Side-chain recognition between a minibinder and a NUDIX domain

The target is a NUDIX domain-containing protein from Rhodobacterales: MSDLTPDETRVAVQYGALCYRFTKRDKLRVLLITSRGIGRWVVPKGWPMRGRTAWETALTEAWEEAGVQGHVSRNCLGSYDYDKWYPDAPLRRCRVRLFPVEVVDLADDFPEAGQRQRKWVSPRQAAEDVNETDLAQVLLSFSP

The starting design is a 67-residue minibinder: MSEDLTPEQREIFARVFDKHDFPLSPEGREEALERFAALAAANPGMSANELYRRLREIFDEVYLSEQ

Predicted structure:
Amino acid sequence: MSDLTPDETRVAVQYGALCYRFTKRDKLRVLLITSRGIGRWVVPKGWPMRGRTAWETALTEAWEEAGVQGHVSRNCLGSYDYDKWYPDAPLRRCRVRLFPVEVVDLADDFPEAGQRQRKWVSPRQAAEDVNETDLAQVLLSFSP
Amino acid sequence: MSEDLTPEQREIFARVFDKHDFPLSPEGREEALERFAALAAANPGMSANELYRRLREIFDEVYLSEQ
């Protein structure tokens, strides 16, 4: 039997954080950050971490990429797919599983400080700003 | 070279290595480690967050040099 080319359509799993707070007037806000590279609006996300659950990973990514300190729930909100680009390599399909993070503090100094912009927006505005349709739907339906 | 890193610095390297979006060759990983160790030795007062940011840049530079 001849060798087959590896299946490049396999989906790699990542974990992401839907970070939220309420304003003084009890309006829901969610946190978006810019991606590295072309600067699209995204949520904090990353690869599984050794010794951490999916939701603990999401919280750690929220800290590293956005300076978020808060409380993560193990309740998965849903997922979305995106194609991750690599220089001189095939696209890699990723699926991001999302976990809610109630933000207690947003630090000024954190691992990726200065490398990403951050903004608080309504769920409706967030859904308009992100590129992925399934992520927009999770944002529109989000009710903590 | 990696023997010169503190436990905290080794953890920073591991976290950034695991977070990196694309693989380095074994030679690239060793180059990144050598650059990181030199950076840490030259900058003993540099914070963990700044070391993290600089290491991300080192990984990016090494990856591009391998292309």

The site on the target combines helical glutamates (E61, E64 and E65), a loop running from D109 to Q115, and further loop residues including R36, W47 and Y86. The binder meets it with its first helix, the loop that follows, and its third helix. All structures and binding effects described here come from computed models of the complex, not from measurement. Each mutant is made from, and compared with, the best design so far, called the parent.

Following D to Q at position 18, the target is predicted to be bound better than by the parent. In the binder's first helix, the aspartate forms a salt bridge with target R50. The glutamine instead lies against target W47 and hydrogen-bonds to the backbone of P48, while binder Y52 loses touch with target E64. An amide can donate a hydrogen bond to a backbone carbonyl, as a carboxylate cannot, which may explain the gain. This mutant becomes the parent.

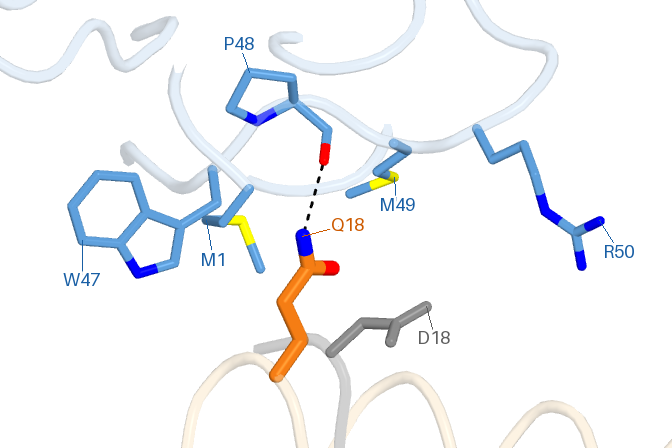
D to Q at position 18 near target W47, P48 and R50, with the old side chain gray, the new one orange and target residues blue. These views use one predicted model apiece and draw its polar contacts as dashes; only those that persist from model to model count as bonds in the text.

Versus the parent, N to R at position 49 is predicted to bind far worse. The asparagine, in the third helix, rests against target D109, F110 and P111. Arginine might seem a natural partner for D109, but the mutant cannot be placed reliably on the target. A long side chain may fit poorly here.

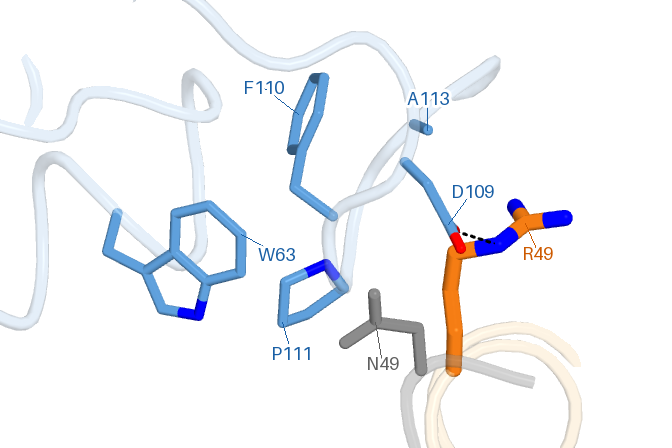
N to R at position 49, beside target D109, F110 and P111.

The next mutant combines Y to I at position 52, R to P at position 56 and Y to R at position 63; predicted affinity falls far below the parent's. In the parent's third helix, Y52 touches target P111 and E112, R56 pairs with E112, and Y63 touches target P87. No dependable complex emerges. Proline may disrupt the helix, but its effect cannot be separated from the others.

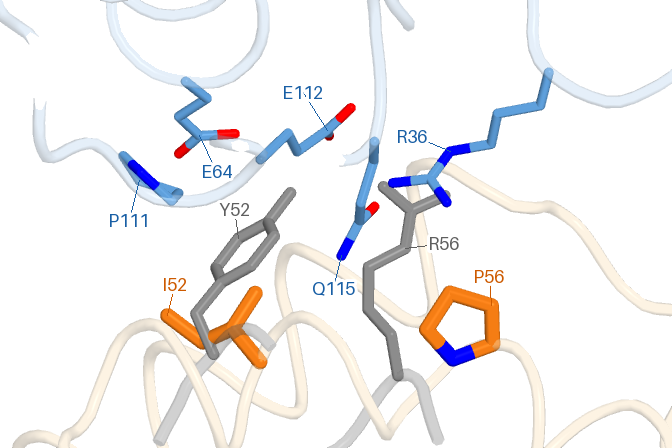
Y to I at position 52 and R to P at position 56, near target R36, P111 and E112.

With Y to R at position 52 alone, the target is expected to be bound far more weakly than by the parent. The tyrosine lies on target P111 and E112 and hydrogen-bonds to the latter. The mutant has no well-defined binding mode, suggesting that positive charge cannot replace the ring, even among acidic neighbours.

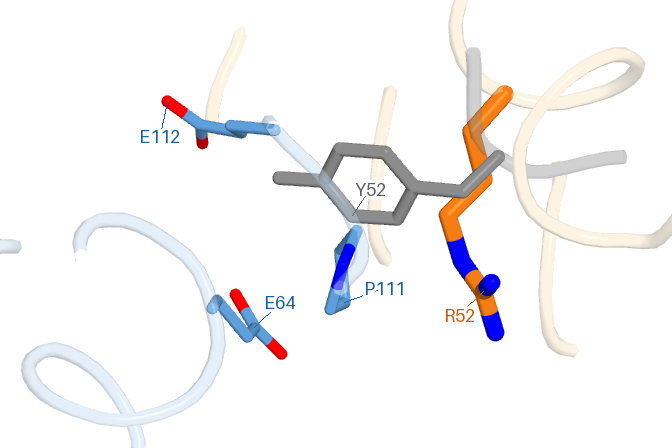
Y to R at position 52, with target E64, P111 and E112.

Against the same parent, Y to N at position 52 binds far worse in the model. Again the binder's placement is uncertain. Asparagine can donate a hydrogen bond, but probably lacks the reach and surface to engage target E112 while covering P111.

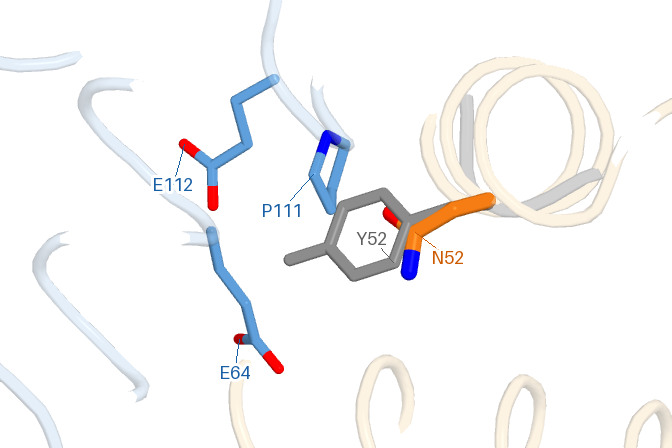
Y to N at position 52, with target E64, P111 and E112.

The binder next takes R to H at position 56; computed affinity roughly matches the parent's. The arginine forms a salt bridge with target E112 but sits near the like charges of target R36 and R116. Histidine keeps only the packing against R36. Lost attraction and relieved repulsion may cancel, and the parent is retained.

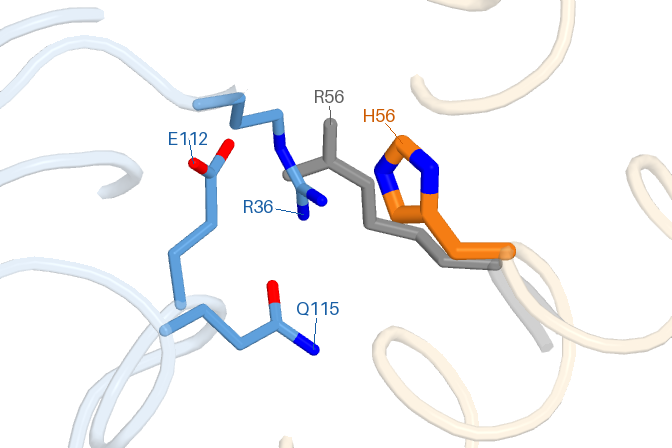
R to H at position 56, among target R36, E112 and Q115.

Following Y to W at position 52, the target is predicted to be bound better than by the parent. Tryptophan preserves the packing on target P111 and E112 and the hydrogen bond to E112, and also reaches E64. Its broader ring seems to outweigh losses elsewhere, where binder K19 parts from target E112 and binder R53 from target P111. The mutation is carried forward.

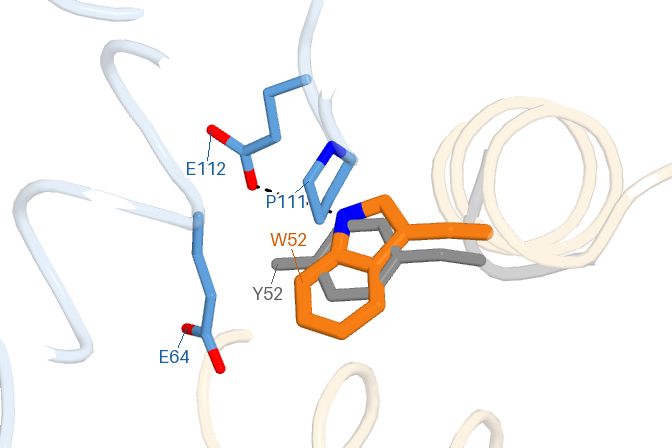
Y to W at position 52, with target E64, P111 and E112.

Versus this new parent, I to L at position 12 is expected to bind worse. Neither side chain, in the first helix, makes lasting contact with the target, and the only change is added packing of binder D21 on target K84. The contacts do not explain the loss.

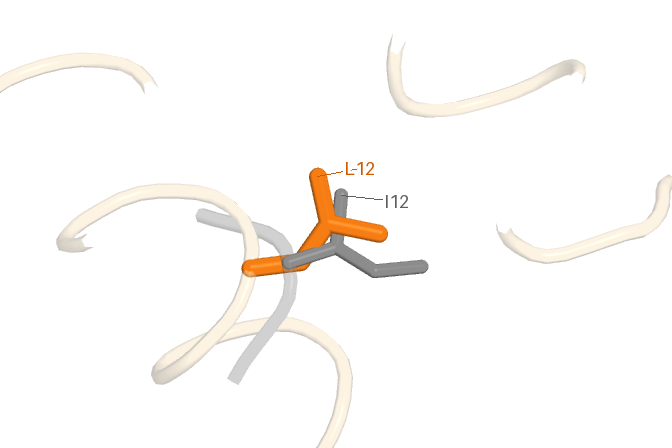
I to L at position 12, with no target residue near enough to draw.

The mutation is now R to M at position 15; predicted affinity drops sharply relative to the parent. From the first helix, the arginine lies against target M49 and forms salt bridges with E61 and E64. Methionine offers a flexible chain without the charge, and no convincing complex results, so those bridges probably help anchor the binder.

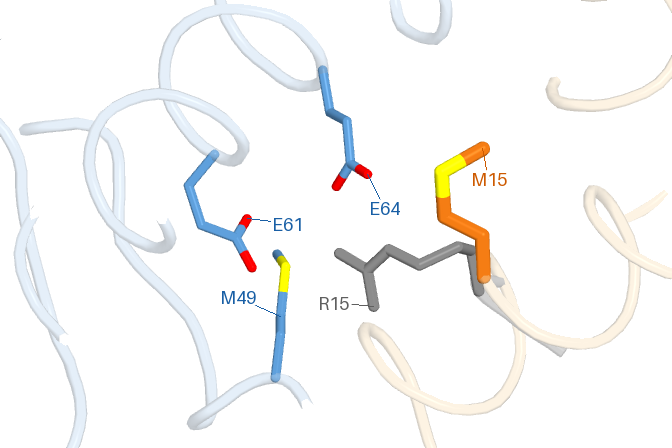
R to M at position 15, laid onto the parent's pose, near target M49, E61 and E64.

After K to R at position 19, the target is predicted to be bound less well than by the parent. The lysine, a turn along the same helix, pairs with target E61, E64 and E65. Arginine keeps these partners and adds target E112, but also approaches target R116. Repulsion or extra bulk may cost more than the new salt bridge returns.

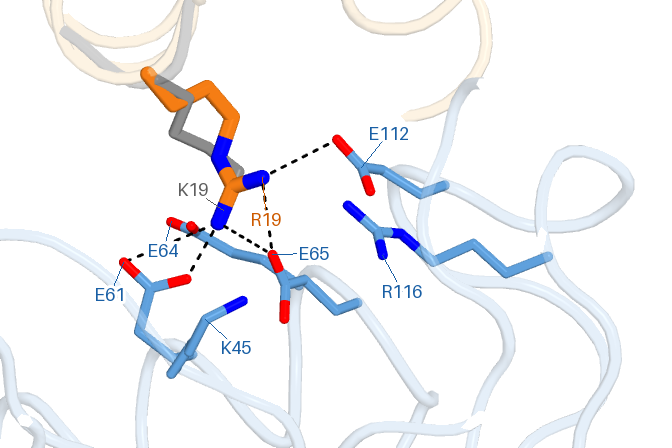
K to R at position 19, among target E61, E64, E65, E112 and R116.

Compared with the parent, N to F at position 49 binds worse in the prediction. Phenylalanine retains the contacts with target D109, F110 and P111 and adds target W63, so lost packing is no explanation. Taken with the arginine mutant, it suggests a preference for a small polar residue.

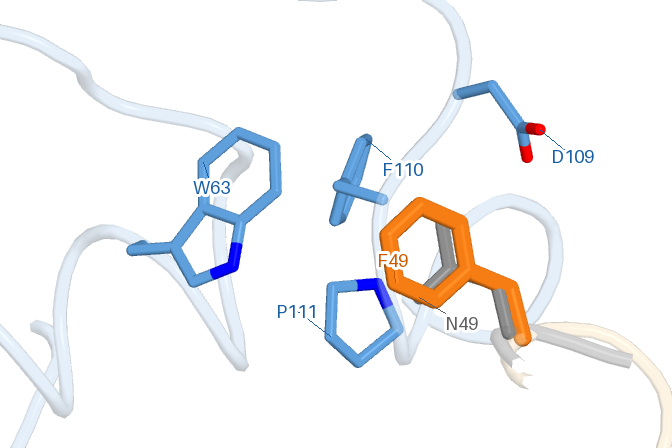
N to F at position 49, beside target W63, D109, F110 and P111.

The next mutant carries D to P at position 60; modelled affinity is greatly decreased relative to the parent. The aspartate links the third helix to target R36 through a salt bridge. Proline removes that charge and may also distort the helix, and the mutant finds no reliable position on the target.

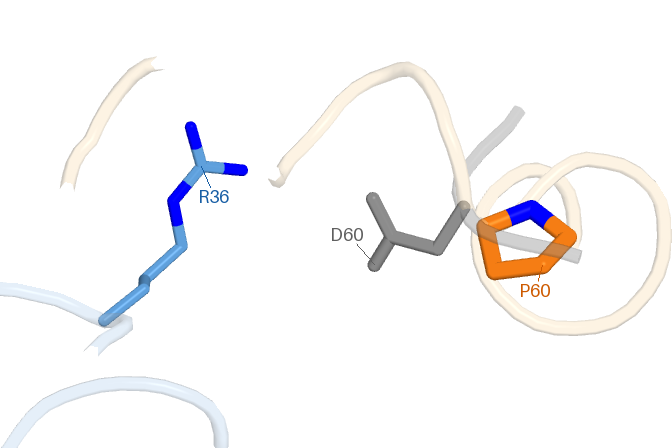
D to P at position 60, opposite target R36.

Following W to H at position 52, R to N at position 56 and Y to V at position 63 together, the target is predicted to be bound better than by the parent. Histidine gives up target E64 but keeps the packing on P111 and E112 and the hydrogen bond to E112. Asparagine replaces a salt bridge with hydrogen bonds to target E112 and Q115, and brings no positive charge near target R36 and R116. Valine leaves target P87, which binder Q67 now touches, and binder D21 shifts from target K84 to R92 and W47. Relief of repulsion is a plausible contributor, but no mutation can be credited alone. All three pass into the new parent.

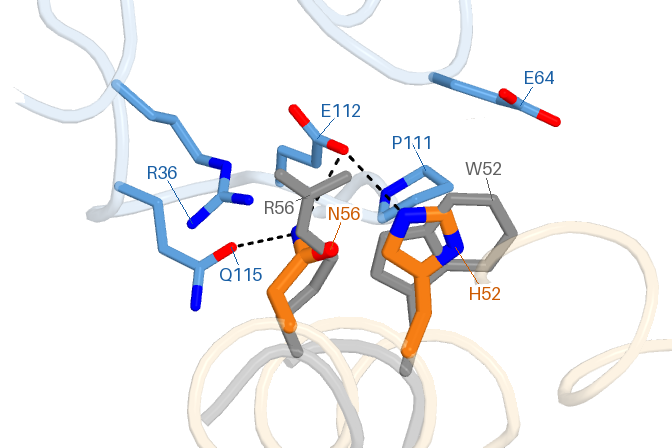
W to H at position 52 and R to N at position 56, near target R36, P111, E112 and Q115.

Versus that parent, D to I at position 60 is predicted to bind far worse. The salt bridge to target R36 gives way to a glancing contact, and binder H52 and N56 loosen their hold on target E112. Since isoleucine and proline both fare badly, the carboxylate itself probably matters.

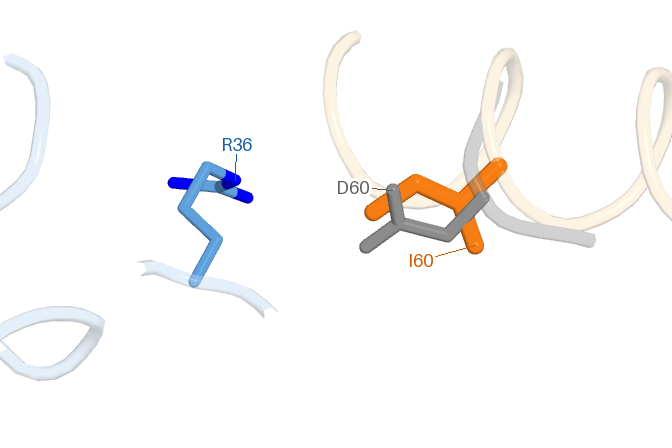
D to I at position 60, opposite target R36.

The binder then takes R to I at position 53; expected affinity falls far below the parent's. This third-helix arginine pairs with target D109, hydrogen-bonds to the backbone of F110, and lies along P111, E112, A113 and Q115. Isoleucine yields no trustworthy complex, presumably because a short, nonpolar side chain can neither span this loop nor satisfy its polar groups.

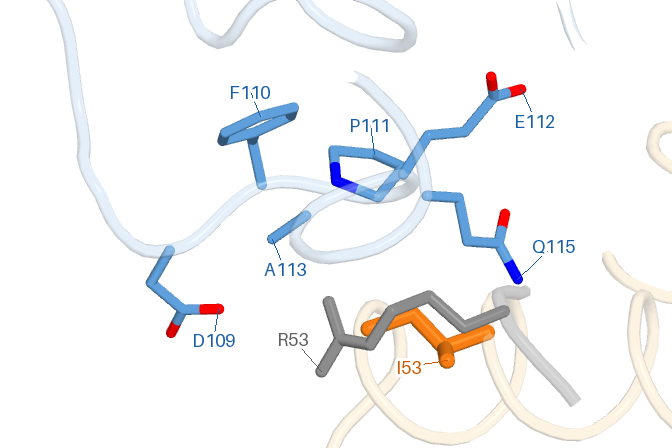
R to I at position 53, along the target loop from D109 to Q115.

With H to R at position 52, the target is expected to be bound worse than by the parent. Arginine stays on target P111 but abandons E112 for a salt bridge with E64. Binder Q18 and N56 also lose hydrogen bonds, to target P48 and E112 respectively. Once more, charge appears a poor substitute for a ring.

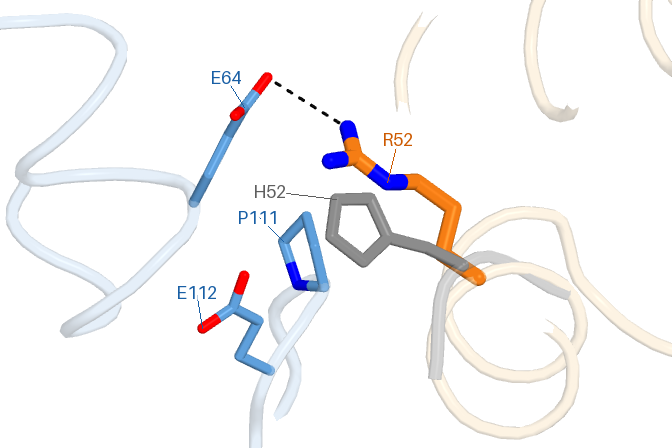
H to R at position 52, with target E64, P111 and E112.

Relative to the parent, H to M at position 52 is computed to bind far worse. Methionine touches only target P111, losing both the packing and the hydrogen bond at E112, and binder Q18 loses its bond to target P48. Hydrophobic contact alone seems insufficient here.

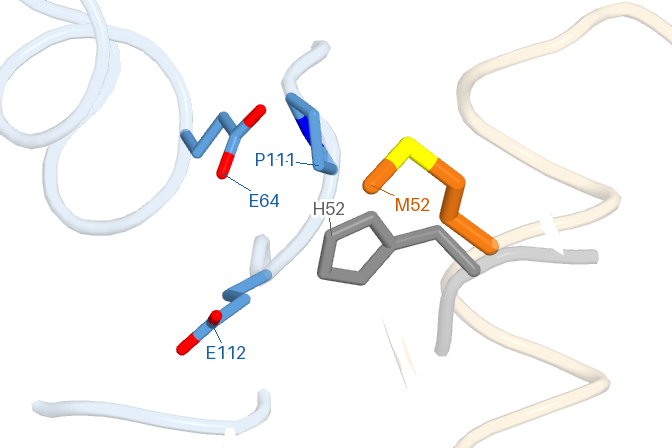
H to M at position 52, with target E64, P111 and E112.

Another mutant joins H to N at position 20, H to Y at position 52 and N to H at position 56; predicted affinity is far lower than the parent's. In the binder's loop, H20 hydrogen-bonds to target R36, which asparagine hardly reaches. Tyrosine keeps the contacts of position 52, while binder H56 hydrogen-bonds to target R36 instead of E112 and Q115. The links from binder Q18 to target P48 and from binder D21 to target R92 also go. Y52 and H56 are tolerated in an earlier background, which casts suspicion on position 20, but no mutant isolates it.

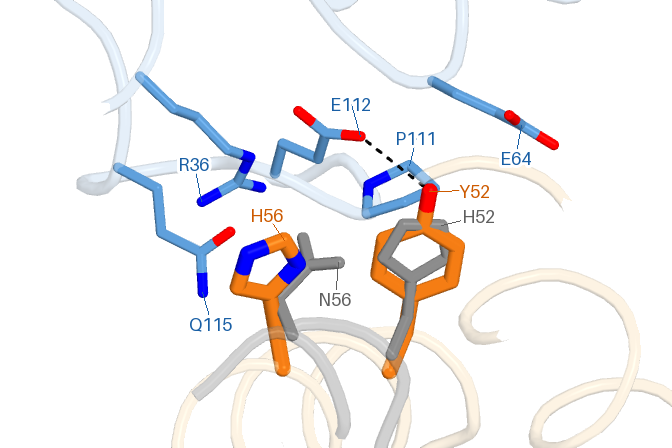
H to Y at position 52 and N to H at position 56, near target R36, P111, E112 and Q115.

The best design overall differs from the start by D to Q at position 18, Y to H at position 52, R to N at position 56 and Y to V at position 63. It is predicted to bind far better than the starting design, through a confidently modelled interface.

Its sequence is: MSEDLTPEQREIFARVFQKHDFPLSPEGREEALERFAALAAANPGMSANELHRRLNEIFDEVVLSEQ

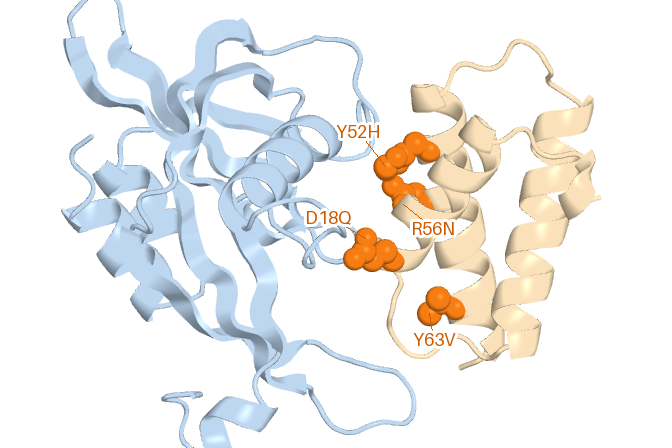
The whole final complex, with the target pale blue, the binder pale orange and side chains that differ from the start as orange spheres.

For this target, the predictions favor a binder with well-placed charges: R15 and K19 against the target's E61, E64 and E65 cluster, R53 along the loop at target D109, and D60 opposite target R36. At binder position 52 they favor an aromatic ring that covers target P111 and donates a hydrogen bond to E112, as tyrosine, tryptophan and histidine all do. Neutral amides suit binder positions 18 and 49. Asparagine at 56 and histidine at 20 also appear useful, though both are tested only alongside other mutations.

The predictions disfavor hydrophobic replacements for the charged anchors, nonaromatic residues at 52, large residues at 49 and proline in the third helix. Even conservative changes, such as leucine at 12 or arginine at 19, can lower predicted affinity, and an added contact is no guarantee of a gain.